Mutations in a helical minibinder against the thioesterase PaaI

A tryptophan on a helix, with leucines nearby, was the most distinctive residue of the binding site on the target, the HGG-motif acyl-coenzyme A thioesterase PaaI from Bacteroidota. A minibinder of 66 residues was mutated against this site in successive trials, each made on the best design so far, called the incumbent. All structures, and all verdicts on whether binding rose, fell or held steady, were computed rather than measured.

Target sequence: MEQSTSHPAVRSFIRFAGHPFKFSLYLLWKLPIAWLAGVRLQQLEEQQCTIVVPFKWLSQNPFRSTYFACLAMAAEMSTGLMAMMYVRAAAPKRVSMLVTGMEASFTKKATGKTWFTCQDGAAIQAAIARTAASGEPEVLTVNSIGKSQDGTVIASFAITWSFKGKA

Starting binder sequence: GMEEQRLAAIELLQERLRELQAMEAGFEKELAKAGGEEAEENRGHLTYTRKNITITRDAIAALKAM

A model of the two together, with the target as the first chain:
Amino acid sequence: MEQSTSHPAVRSFIRFAGHPFKFSLYLLWKLPIAWLAGVRLQQLEEQQCTIVVPFKWLSQNPFRSTYFACLAMAAEMSTGLMAMMYVRAAAPKRVSMLVTGMEASFTKKATGKTWFTCQDGAAIQAAIARTAASGEPEVLTVNSIGKSQDGTVIASFAITWSFKGKA
Amino acid sequence: GMEEQRLAAIELLQERLRELQAMEAGFEKELAKAGGEEAEENRGHLTYTRKNITITRDAIAALKAM
């Protein structure tokens, strides 16, 4: 069983993200639009990540639902945090990461909190490991599903990442 | 109107101020228990948090004075 020995950098990143205040302060420093809008990390694990987007004044559109850009920001963040975690763990190998595509479907009006979960951590880890080893580009599409409190699907995002190991 | 937007902005910033104040209290508590590198890290977090508390309070005061 290879699962029992996580990379130290992965454990460290998860511990950082799980701190009550450190990740929120990181958002304020590096992505203040997310912090101000109230987008917050709920949970980060090796295999999944959940981001919460509120239904509040700053995150609403003129039609009294959550602005789609706030939904997209949370969806992307749920995939990007796991990507960043595994890119950091690839050190001293350097791997670049870039979103190259995003497709969304919106199935319900978002009039409360929405929880975006990506469960593709294993695929993300594998793609980064492959490009770190080979130097060949890796393109991966992963999914983030946004649900209301009662579990109703609000929106689905397919987010395409390009990872490239550097020489 | 403008009054509604001003009040909504004040409410938002007051909520963010409460969050910053909770961060400050949390990092102060951790600093009281910390030594060495951990203590230096907490001092950095506190400095940045306190800077943003000041900015947020000033913004609220400016909006209230309008």

In the starting model, that tryptophan, target W35, was contacted by R16, E19 and L20 from the middle of the binder's first helix. The early part of this helix lay against target W57 and L58, and the later part against target H19, F21, K22, S24 and L25. The binder's second helix met target K22, L25, L28 and W29.

Trial 1 changed R to A at position 16 of the binder and was predicted to weaken binding. The arginine had packed against target W35 and L36 and hydrogen-bonded to their backbone, although it sat near the like charge of target R40. The mutant could not be placed reliably on the target, so its contacts were unknown, but a methyl group can supply neither the reach nor the hydrogen bonds of arginine. The starting design remained the incumbent.

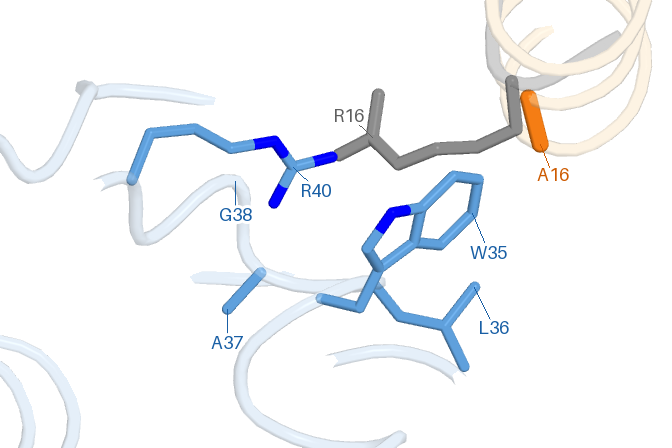
R to A at binder position 16, with the old side chain in gray, the new one in orange, and target W35, L36, A37, G38 and R40 in blue. In every panel, a dashed line is a polar contact in that particular model; the discussion ignores those that don't recur across predictions.

In trial 2, F to Y at position 27 gave a binder predicted to bind more weakly, and the mutation was dropped. The phenylalanine, late in the first helix, had rested against target F21, K22 and L25. No dependable bound arrangement emerged for the tyrosine variant. One possible reason was that the added hydroxyl would have to shed water in a largely nonpolar setting without finding a hydrogen-bond partner.

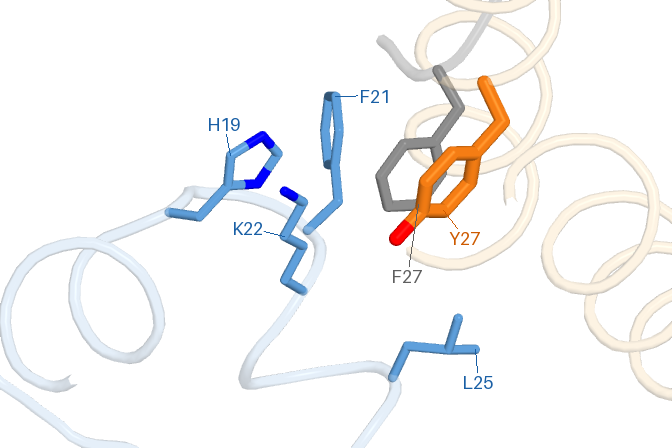
F to Y at binder position 27, with target H19, F21, K22 and L25.

Trial 3, A to W at position 9, was predicted to strengthen binding. Both residues packed against W57 in a target loop, but the indole offered a much broader surface to that aromatic ring than the methyl had. This gain apparently outweighed the loss of a hydrogen bond from binder Q5 to the same tryptophan. The W9 variant became the incumbent.

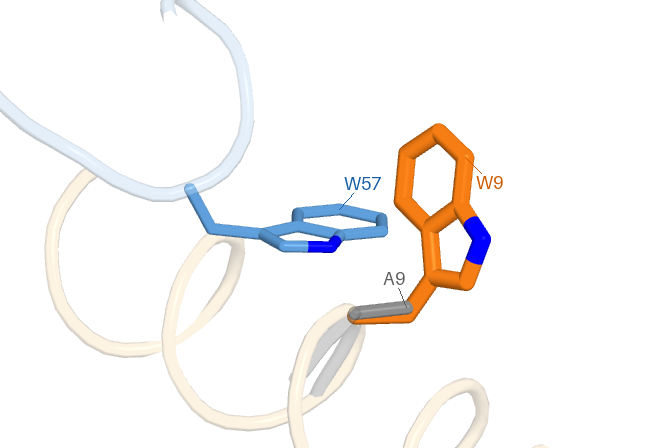
A to W at binder position 9, with target W57.

The mutation in trial 4, L to D at position 20, was expected to hurt severely and was rejected. The leucine had lain against target W35, whereas the aspartate variant had no trustworthy placement on the target. A short, charged side chain probably gave up the hydrophobic contact and also put a carboxylate where it would be poorly solvated.

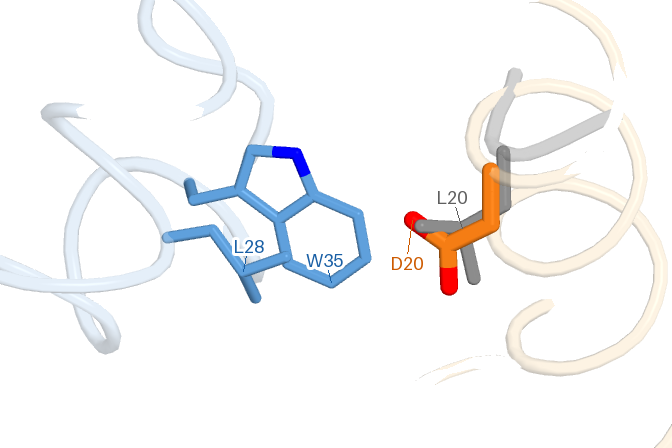
L to D at binder position 20, with target L28 and W35.

Trial 5 combined A to M at position 22 with F to L at position 27, and the pair was predicted to weaken binding. Binder A22 had grazed target F21, while the methionine found no lasting contact. Leucine at position 27 kept target F21 but no longer reached K22 or L25. Elsewhere, binder M23 picked up target L25, and binder Y48 exchanged its packing on L25 for a hydrogen bond to the backbone of target L28. Loss of the aromatic ring was a plausible cause, though neither mutation was tested alone. Neither was kept.

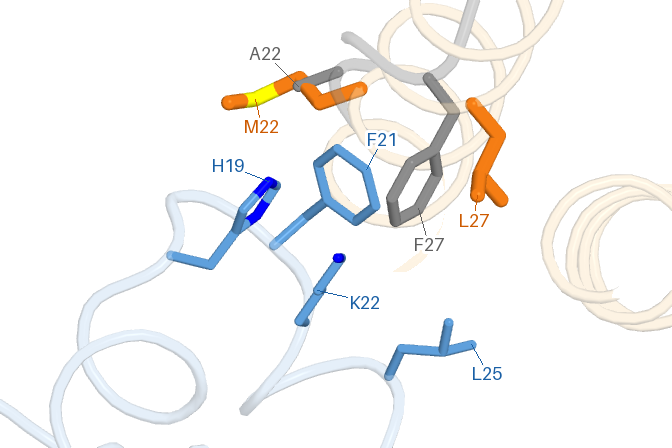
F to L at binder position 27 and A to M at position 22, with target H19, F21, K22 and L25.

With T to F at position 56, the binder of trial 6 was predicted to bind more tightly. The threonine, on the second helix, had made no consistent contact with the target. The phenylalanine reached target W35, so that both binder helices now packed against this residue, and the added nonpolar contact was the likely source of the gain. F56 joined W9 in the incumbent.

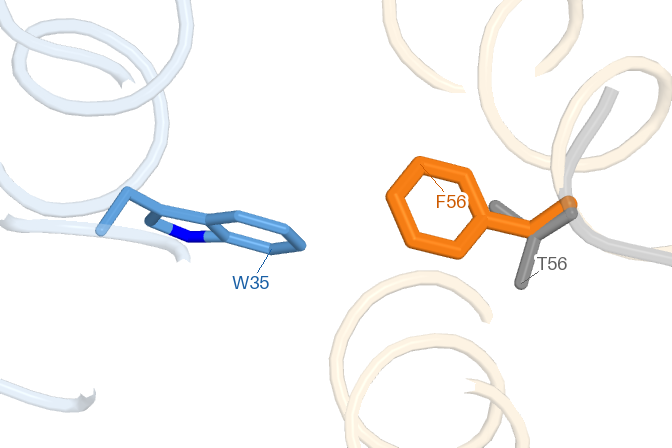
T to F at binder position 56, with target W35.

Trial 7 repeated R to A at position 16, and this time predicted binding was essentially unchanged. The alanine still touched target W35 but lost the backbone hydrogen bonds and the packing on target L36, while the like-charge pairing with target R40 disappeared. Binder W9 gained contact with target L58, and binder L12 lost target W57. The contrast with trial 1 suggested that an interface containing W9 and F56 depended less on the arginine. With no gain from the change, R16 stayed.

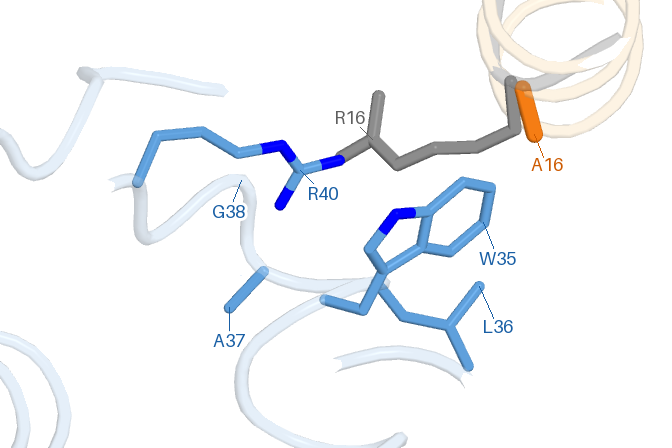
R to A at binder position 16, with target W35, L36, A37, G38 and R40.

Trial 8 made the reversal W to A at position 9, which was expected to hurt. The alanine still contacted target W57, so the difference presumably lay in how much of the ring was covered. The result agreed with trial 3 and indicated that the tryptophan still contributed with F56 present. W9 was retained.

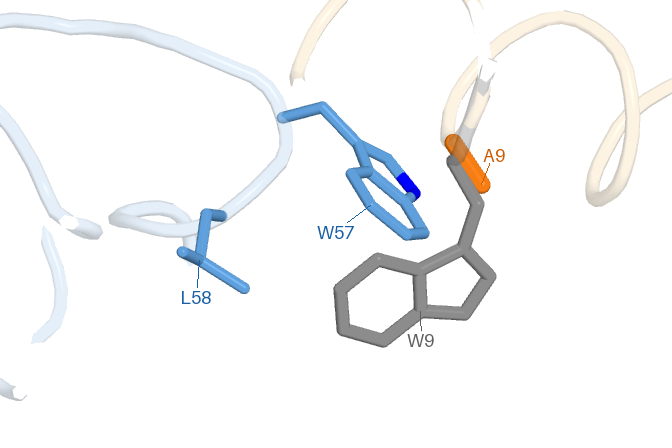
W to A at binder position 9, with target W57 and L58.

In trial 9, M to L at position 2 left predicted binding about the same. This position lay at the beginning of the first helix, and neither side chain engaged the target in any sustained way, consistent with a neutral exchange. The incumbent kept its methionine.

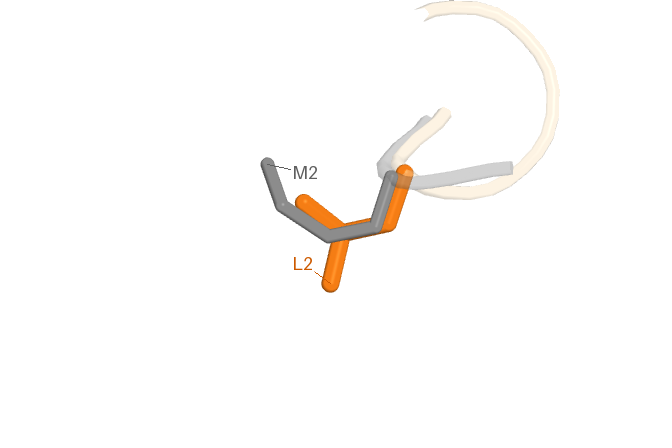
M to L at binder position 2, with no target residue near enough to be drawn.

Trial 10, N to Q at position 52, was expected neither to help nor to hurt. Both amide side chains packed against target L28 from the second helix, and the extra methylene of glutamine brought no new partner. The mutation was not adopted in this trial.

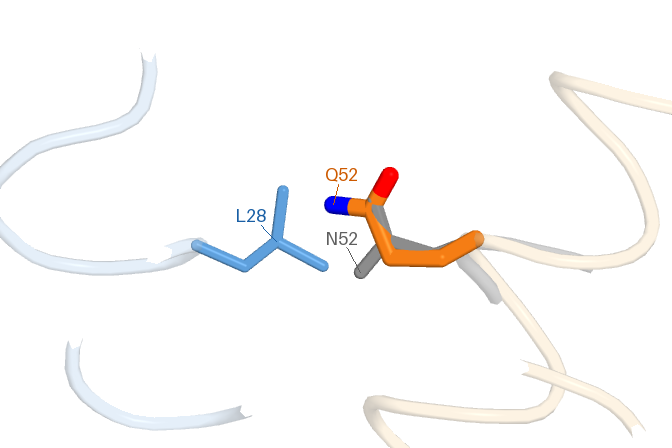
N to Q at binder position 52, with target L28.

Trial 11 introduced T to F at position 49, and the variant was predicted to bind far more weakly. The threonine, on the second helix, had only brushed target L25, and the phenylalanine packed against it. However, binder E41 lost its salt bridge to target K22, binder H45 lost its packing on that lysine, and binder N52 came away from target L28. The ring was probably too bulky for the space and gained its own contact by displacing its neighbors. The incumbent was unchanged.

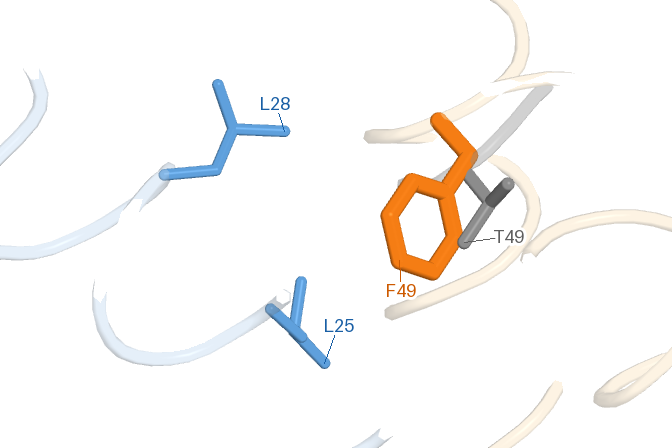
T to F at binder position 49, with target L25 and L28.

Trial 12 paired T to I at position 49 with N to Q at position 52, and together they were predicted to strengthen binding. Isoleucine turned the marginal contact with target L25 into real packing, and glutamine maintained the contact with target L28, although the salt bridge between binder E41 and target K22 was lost. Because the glutamine alone had been neutral on the same incumbent, the isoleucine was the likely source of the gain, though cooperation between the two was not excluded. Isoleucine is branched like threonine but wholly nonpolar, and it apparently fitted where phenylalanine had not. Both mutations were carried forward.

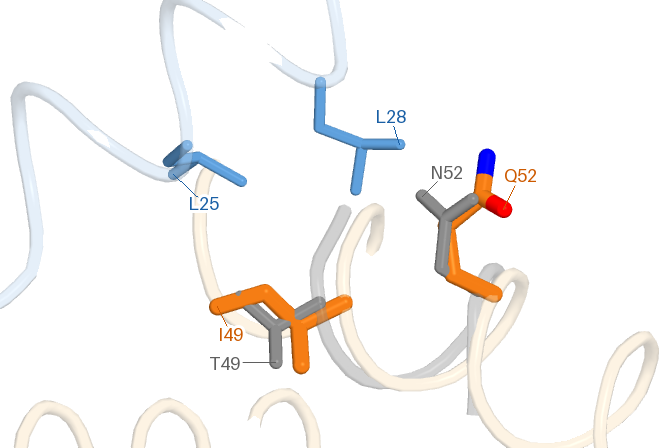
N to Q at binder position 52 and T to I at position 49, with target L25 and L28.

T to A at position 54, in trial 13, made no appreciable difference to predicted binding. Although the position lay between binder Q52 and F56 in sequence, neither threonine nor alanine held a contact with the target, presumably because the turn of the helix pointed them elsewhere. T54 remained.

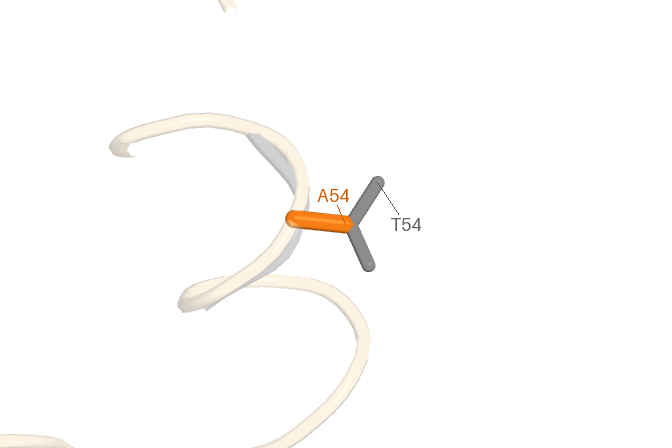
T to A at binder position 54, with no target residue near enough to be drawn.

Trial 14 changed H to L at position 45, and the variant was predicted to bind about as tightly as the incumbent. By this stage the histidine packed only against target L25, and leucine did the same. That contact did not appear to require an imidazole or to benefit from a more hydrophobic side chain. The histidine was kept.

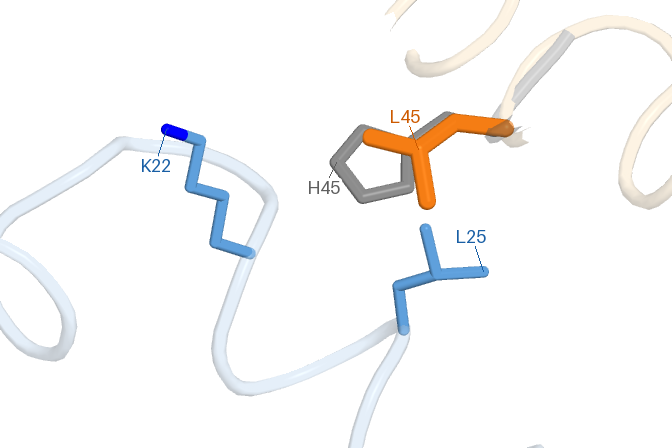
H to L at binder position 45, with target K22 and L25.

In trial 15, L to M at position 20 was predicted to weaken binding and was discarded. Methionine still lay against target W35, but a contact that binder A22 made with target F21 in the incumbent was lost. The contacts explained this only in part. Taken with trial 4, the result suggested that the position needed nonpolar character and also favored the compact, branched shape of leucine over a more flexible chain.

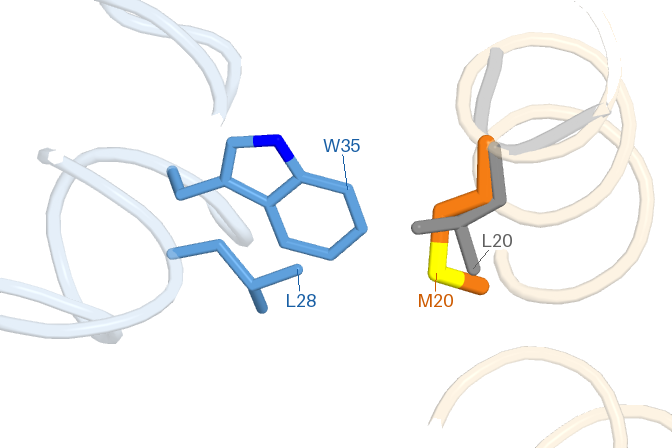
L to M at binder position 20, with target L28 and W35.

Trial 16 combined W to A at position 9 with Y to F at position 48, a pair expected to hurt greatly. Alanine kept a contact with target W57, and the hydrogen bond from binder Q5 to that residue returned. Phenylalanine at position 48 held target L25 and L28 but lost W29, and binder Q52 lost target L28. Removing W9 had been unfavorable by itself in trial 8, so the larger drop hinted that the tyrosine hydroxyl also mattered, but the mutation at position 48 was never isolated. The incumbent stood.

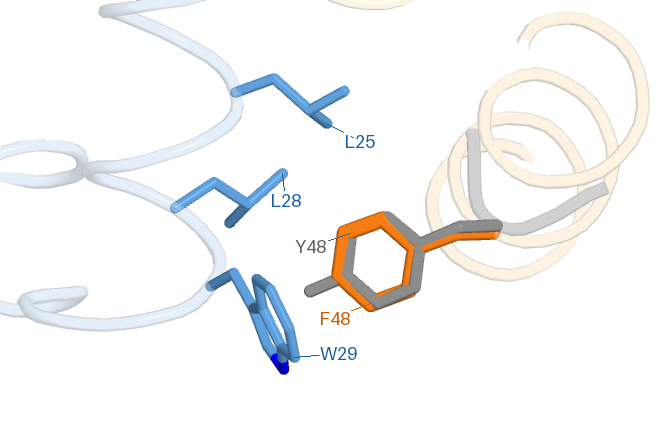
Y to F at binder position 48, with target L25, L28 and W29.

The best design overall was the one from trial 12, which was predicted to bind far more tightly than the starting binder and had a confidently modelled interface. It carried A to W at position 9, T to I at position 49, N to Q at position 52 and T to F at position 56.

Final binder sequence: GMEEQRLAWIELLQERLRELQAMEAGFEKELAKAGGEEAEENRGHLTYIRKQITIFRDAIAALKAM

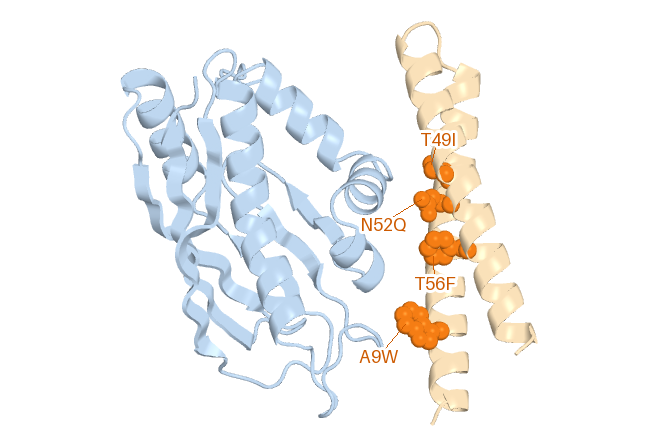
The whole final complex, with the target in pale blue, the binder in pale orange and the side chains that differ from the start as orange spheres.

Overall, the predictions favored a binder that covered the target's tryptophans and leucines with nonpolar side chains of suitable size. They preferred a large aromatic, tryptophan, at binder position 9 against target W57, and leucine at position 20 with phenylalanine at position 56 against target W35. They also favored phenylalanine at position 27 against target F21, K22 and L25, and a medium, branched side chain such as isoleucine at position 49 against target L25. Tyrosine at position 48 spanned target L25, L28 and W29, though the evidence for needing it was indirect.

Polar contacts bordered this packing in the final model. Binder E19 paired with target S24 and R40, and binder E30 with target H19, but neither was varied. Binder R16 bonded to the target backbone at W35 and L36 and mattered in the starting design, yet was replaceable once W9 and F56 were present. Positions 2, 45, 52 and 54 tolerated the substitutions tried. The predictions argued against aspartate or methionine at position 20, an added hydroxyl at position 27, a small residue at position 9 and a bulky ring at position 49, where a new contact came at the cost of its neighbors.